Editing a minibinder for a MarR family transcriptional regulator

The target was a MarR family transcriptional regulator from Streptomycetaceae.

Target sequence: MTLNQEECELLRLISLAAEPVAMSDFFHGIHPPNFPRSAAADDPDREAWVELQLGLYRASISLWKADLVRIVQPANGERPDLVEITDTGRTALA

Starting binder: MEESKLIIDYVELDFDKREVTVYKRKGDKLVKEFTLKASPKTLAELAKLWIENNPGKSDVERFIRLILLLYWDSLSEEQ

A model of the two together, with the target as the first chain:
């Protein structure tokens, strides 16, 4: 019942998708890159942004474990699971 | 040859070389798909993330997708 900001935004975006979607499709939109392309792997802005992406990954796992989304098409070795929001998930957004 | 790697099914984190390698299954074997450079801090965070989440098999594909998203700019040129 207590969603953090990233979990809530991710779940909201999933609820608006017209068809099942990989949760990670939203990560760049939620926290866009804010460093030049070619930034070194250890560039501080890249590393700070990486931490935000890892937080989104944790949020996606939390949504699935809490049954706020369900897997509609299981991973097939080429792509991750595709999910949709559950009734429980819609209630958590309200 | 030093043991400074973490191997997660289709993902290899090499702390000495500062590399992430992703494999894909082709038939009965794993084939290297790409290798890219990552900072020591990012490698440590990726390793921690995997350990903390203790995922099943479907999570490795999410983890690979995360790696692709983190380094989208390194993989876009390949030829």
């Amino acid at each position: 019942m207590t969603l953090n900001q990233e979990e809530c935004e991710l779940l909201r975006l999933i609820s608006l998708a017209a068809e099942p979607v990989a949760m990670s499709d939203f990560f760049h939109g939620i926290h866009p890159p804010n460093f030049p392309r070619s930034a070194a792997a250890d560039d501080p802005d890249r590393e700070a942004w990486v931490e935000l992406q890892l937080g989104l990954y944790r949020a996606s796992i939390s949504l699935w474990k809490a049954d706020l989304v369900r897997i509609v098409q299981p991973a097939n070795g080429e792509r991750p699971d595709l999910v949709e929001i559950t009734d429980t998930g819609r209630t958590a957004l309200a | 040859m030093e043991e400074s790697k973490l191997i997660i099914d289709y993902v290899e984190l090499d702390f000495d070389k500062r590399e992430v390698t992703v494999y894909k299954r082709k038939g009965d074997k794993l084939v290297k798909e790409f290798t890219l450079k990552a900072s020591p801090k990012t490698l440590a965070e990726l390793a921690k993330l995997w350990i903390e989440n203790n995922p099943g098999k479907s999570d490795v594909e999410r983890f690979i997708r995360l790696i692709l998203l983190l380094y989208w700019d390194s993989l876009s040129e390949e030829q």

All structures and binding changes here were predicted by a computational model, not measured.

Predicted affinity after K41H and L66M stood far below that of the template, the starting binder. The binder's Lys41 had formed a salt bridge with the target's Glu51, while Leu66 lay against the target's Leu54 and Tyr57. The mutant could not be placed reliably. Histidine, shorter and mostly neutral, may have been a poor substitute in the bridge, though either edit could have been responsible.

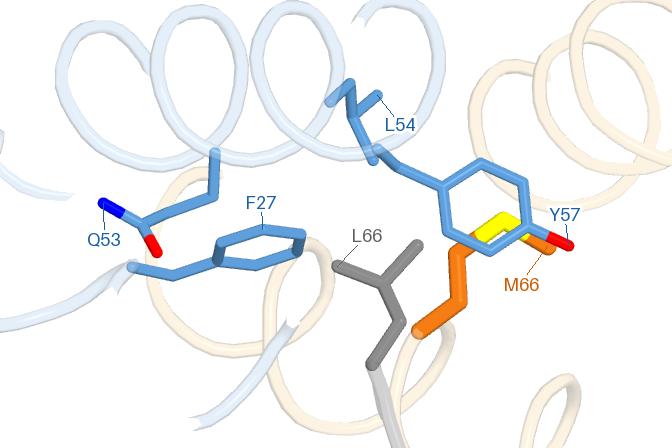
L66M overlaid on the template's pose near the target's Phe27, Gln53, Leu54 and Tyr57, with the old side chain gray, the new one orange and target residues blue. These views use one predicted model apiece and draw its polar contacts as dashes; only those that persist from model to model count as bonds in the text.

The T42A, L69V mutant was dropped, with far weaker predicted binding. Thr42 had only grazed the target's Val50, but Leu69 had nestled against the target's Ser24, Phe27 and His28. No dependable complex emerged. Valine may have been too short for that patch, and it suits a helix less well.

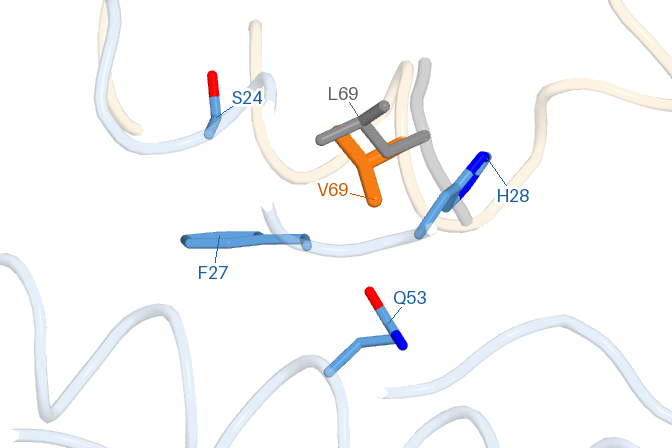
L69V beside the target's Ser24, Phe27, His28 and Gln53.

The edits D59I and S74Q boosted predicted affinity, and this mutant became the template. In a binder loop, Asp59 had hardly reached the target's Tyr57, whereas Ile59 rested on the target's Trp64, as the binder's Arg62 now did too. Position 74 made no lasting contact before or after. A hydrophobic side chain covering an aromatic ring was the likelier explanation, although the edits were not separated.

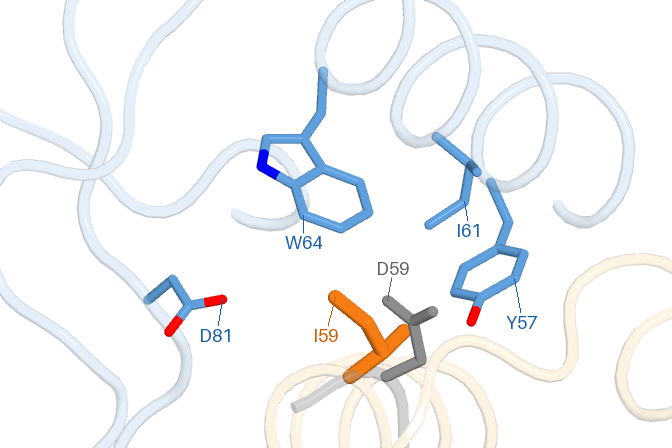
D59I among the target's Tyr57, Ile61, Trp64 and Asp81.

Modelled binding strength for the K17P, L75A mutant seemed far lower than for the template. Neither original residue had held on to the target, so contacts did not explain why the mutant's placement became uncertain. An effect on the binder's own fold was possible.

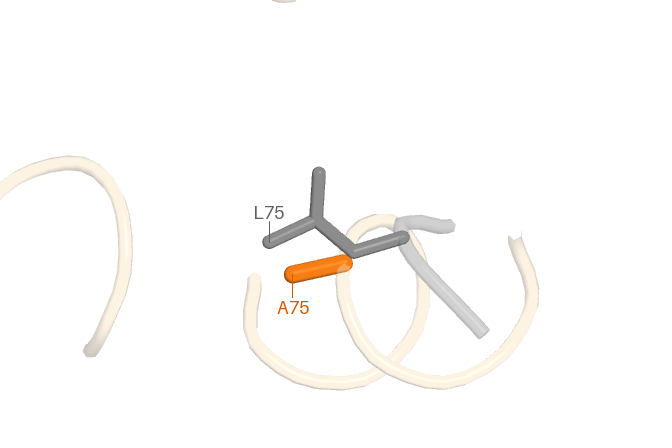
L75A, with no target residue near enough to draw.

After L46K and R65D, computed affinity fell far below the template's. Leu46, in the binder's first helix, had brushed the target's Leu54, and Arg65, in the second, had leaned on the target's Pro80. The model found no convincing arrangement. Lysine may have disturbed hydrophobic packing, or aspartate may have been repelled by the target's nearby Asp25 and Glu78.

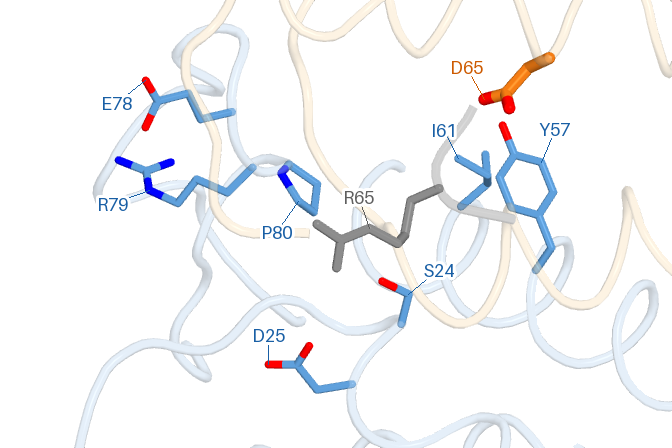
R65D overlaid on the template's pose near the target's Asp25, Glu78, Arg79 and Pro80.

The N53Q, L69N mutant was discarded, being predicted to bind far worse. Asn53 had touched the target's Ile61, and Leu69 had covered the patch around the target's Phe27. With no trustworthy complex, new contacts were unknown. Both replacements of Leu69 had now fared badly, suggesting a need for its length and hydrophobicity, though each came with another edit.

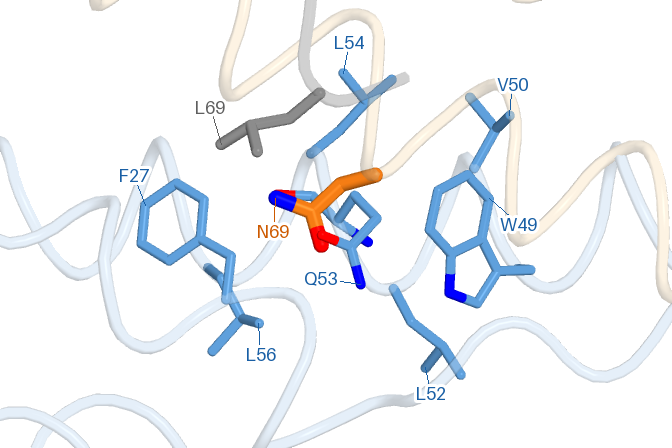
L69N overlaid on the template's pose near the target's Phe27, Trp49, Val50 and Gln53.

Together, S58R and W72L severely compromised predicted affinity. Ser58 had sat at the fringe, by the target's Asp81, while Trp72 had spread across the target's His28, Pro33, Phe35 and Trp49. The mutant's position was unresolved. Leucine probably could not replace so broad a ring, though the bulky arginine may also have interfered.

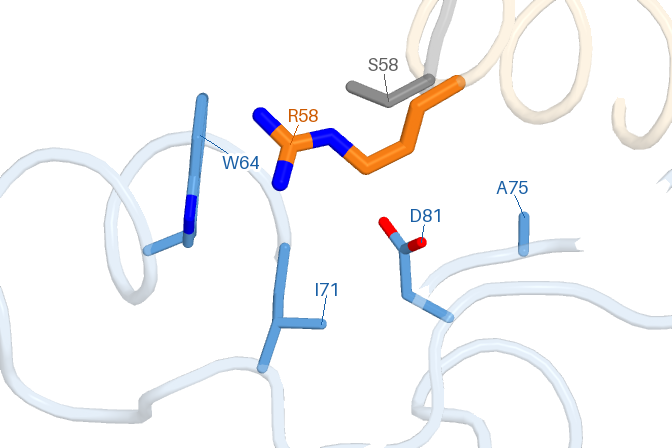
S58R near the target's Trp64, Ile71, Ala75 and Asp81.

Computed binding for the K24R, N53T, R65K mutant seemed stronger than for the template, which it replaced. Lys24 had lacked a steady partner in the template, but Arg24 reached from its strand to hydrogen-bond with the backbone of the target's Gly77. Thr53 kept the contact with the target's Ile61 and added Tyr57, perhaps helped by its methyl group. The binder's Lys65 preserved both the positive charge and the contact with the target's Pro80, and its Arg62 also met the target's Tyr57. No single edit could be credited.

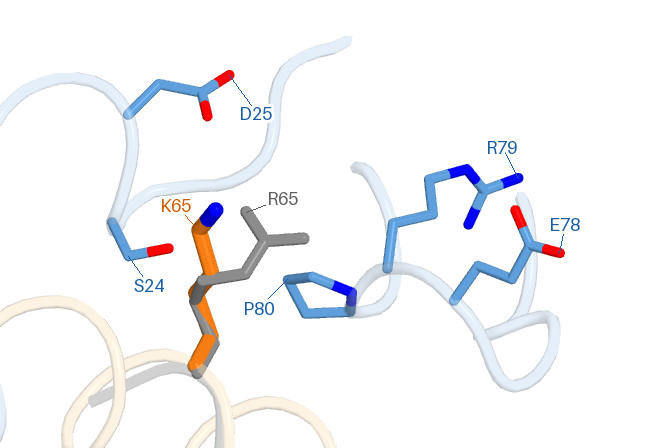
R65K beside the target's Ser24, Asp25, Glu78, Arg79 and Pro80.

Predicted affinity after R24K, L49K and E61R stood far below the template's. Arg24 had bonded to the target's Gly77, Leu49 had lain on its Tyr57 and Arg58, and Glu61 had fitted along its Ala75, Gly77 and Pro80. No credible complex was found. Earlier templates had tolerated Lys24, so suspicion fell on the other edits, which put positive charges near the target's Arg58 and Arg79.

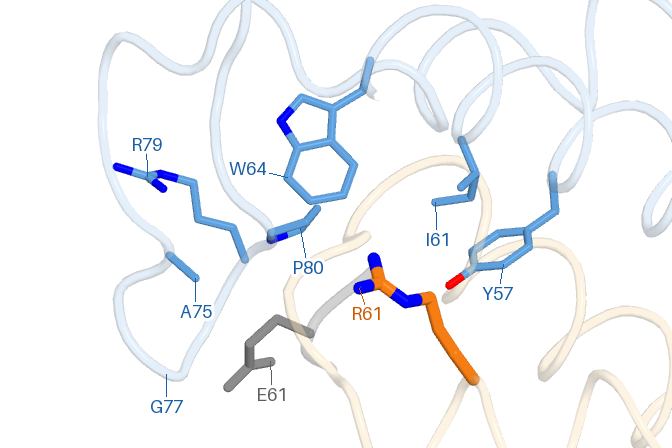
E61R overlaid on the template's pose near the target's Ala75, Gly77, Arg79 and Pro80.

The D73S, L75A mutant was set aside, with much poorer modelled binding. Asp73 had touched the target's Arg37 and formed a salt bridge with its Arg46. Ser73 hydrogen-bonded to Arg46 and met the target's Phe35 and Trp49, but offered no charge. Ala75 skimmed the target's Arg37, and the binder's Glu61 lost the target's Pro80. The missing salt bridge was one plausible cause.

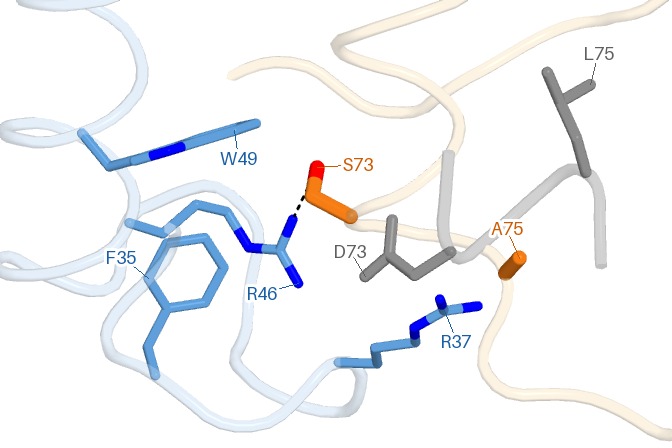
D73S and L75A with the target's Phe35, Arg37, Arg46 and Trp49.

The E45K and S76G edits raised predicted affinity, giving a new template. In the binder's first helix, Glu45 had sat uncomfortably close to the target's Glu51, negative beside negative. Lys45 turned that into a salt bridge while keeping the contact with the target's Leu54. Position 76 only grazed the target's Arg37 either way, so the charge reversal probably accounted for the gain.

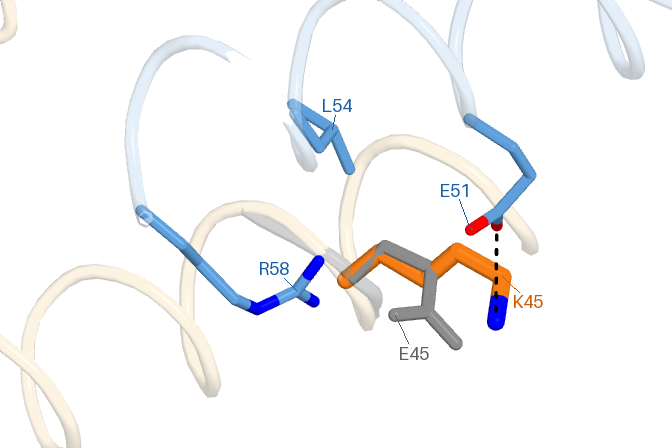
E45K beside the target's Glu51, Leu54 and Arg58.

Modelled binding for the W72A, D73S mutant seemed far weaker than for the template. Ala72 kept none of the tryptophan's contacts, and Ser73 scarcely reached the target's Arg37 and Arg46. The binder's Leu70 picked up the target's Trp49, apparently little compensation for losing a large ring and a salt bridge together.

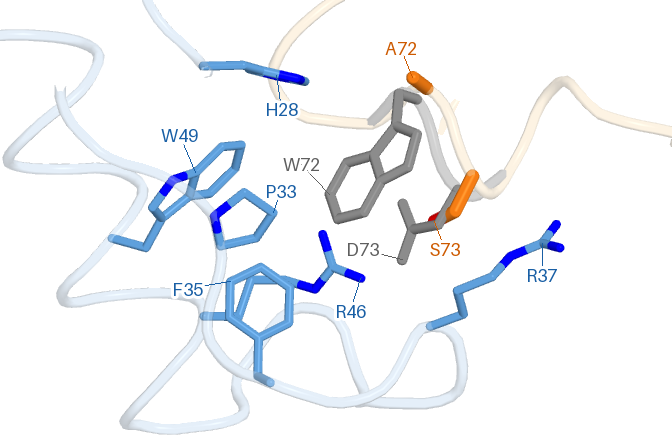
W72A and D73S facing the target's His28, Pro33, Phe35, Arg37, Arg46 and Trp49.

With A44E, S58A and L75A, computed affinity sank far below the template's. Only a faint contact between Ser58 and the target's Trp64 disappeared, which hardly explained the result. Every mutant carrying L75A had suffered heavily, hinting that Leu75 supported the binder's structure, but that edit was never tested alone.

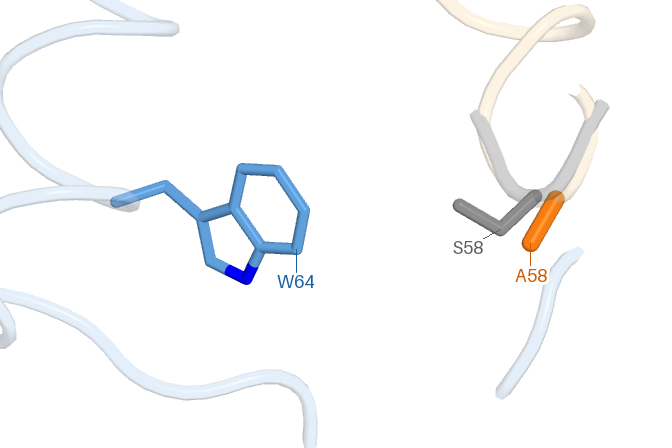
S58A near the target's Trp64.

The E52D, N54H mutant brought no real predicted gain or loss, and the template stayed. Asp52, though shorter than glutamate, maintained the salt bridge with the target's Arg58 and lay against that side chain. The binder's position 54, in a loop, stayed clear of the target.

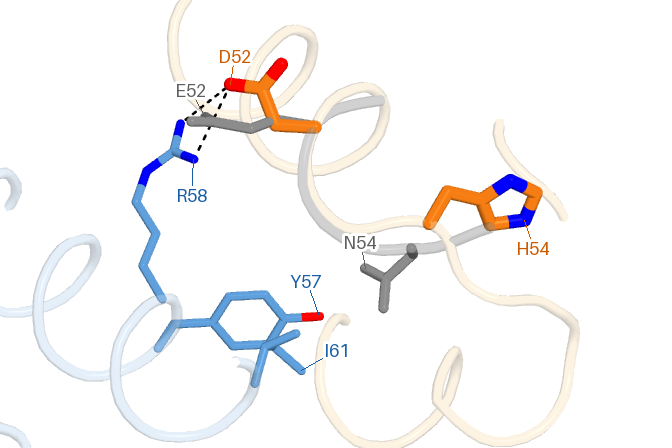
E52D and N54H near the target's Tyr57, Arg58 and Ile61.

The V11A and D73S edits compromised predicted affinity, though less severely than earlier edits that included D73S. Position 11, in a binder strand, was away from the interface. Ser73 again exchanged the salt bridge to the target's Arg46 for a hydrogen bond, and the binder's Trp72 shifted from the target's Phe35 to Arg37. The repeated losses suggested that the negative charge mattered.

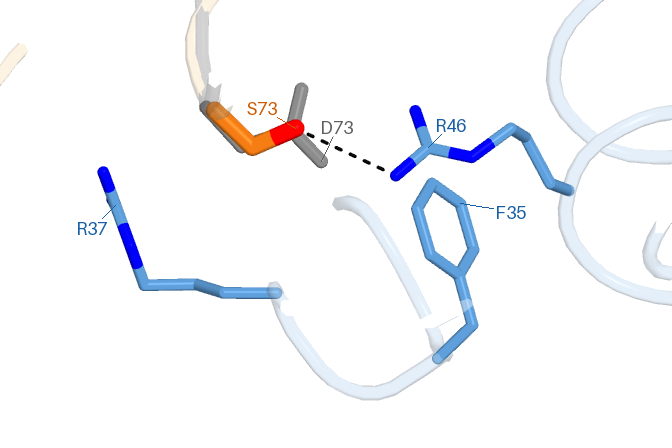
D73S beside the target's Phe35, Arg37 and Arg46.

Expected binding strength for the R25V, E52A mutant seemed about level with the template's, so it was not adopted. The binder's position 25 did not engage the target with either residue. Ala52 gave up the salt bridge to the target's Arg58, which therefore appeared dispensable, perhaps because water competes well for exposed charges.

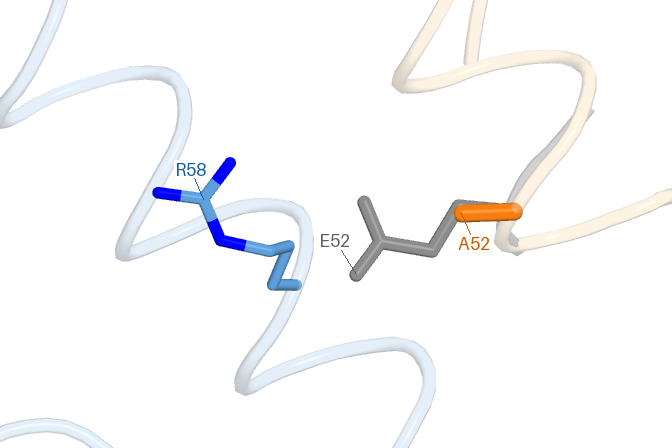
E52A near the target's Arg58.

The best design overall carried K24R, E45K, N53T, D59I, R65K, S74Q and S76G. It was predicted to bind far better than the starting binder, with a confidently modelled interface.

Final binder: MEESKLIIDYVELDFDKREVTVYRRKGDKLVKEFTLKASPKTLAKLAKLWIETNPGKSIVERFIKLILLLYWDQLGEEQ

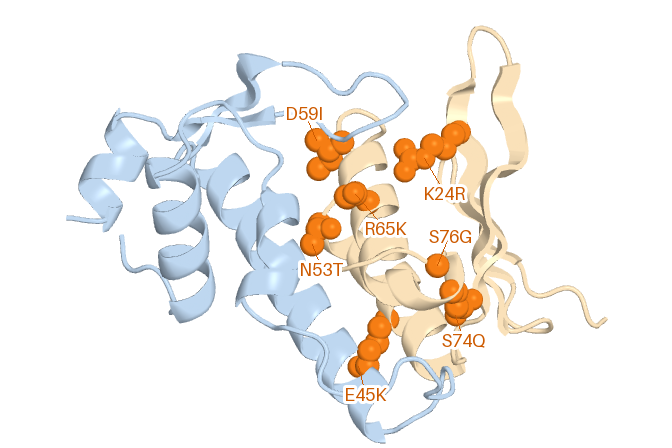
The final complex, with the target pale blue, the binder pale orange and the side chains that differ from the start as orange spheres.

The predictions favored an interface carried by hydrophobic side chains on the binder's two helices: Leu49 and Leu66 around the target's Tyr57, Leu69 against its Phe27 and His28, and Trp72 across its Pro33, Phe35 and Trp49. They also favored a hydrophobic residue at binder position 59 for the target's Trp64, and threonine at 53 for its Tyr57 and Ile61.

Among charged residues, they favored lysine at binder position 45 opposite the target's Glu51, aspartate at 73 opposite its Arg46, and lysine or arginine at 65 beside its Pro80. The binder's Glu61 and Arg62 stayed throughout, finally bonding to the target's backbone at Asn76 and Gly77 and to its Asp81, respectively. Binder position 52 was forgiving.

Since all edits came in groups, these preferences remained inferences. The predictions argued against shrinking the binder's Leu69 or Trp72, neutralizing its Asp73, placing like charges together, or assuming that a residue such as Leu75 was free to change because it did not touch the target.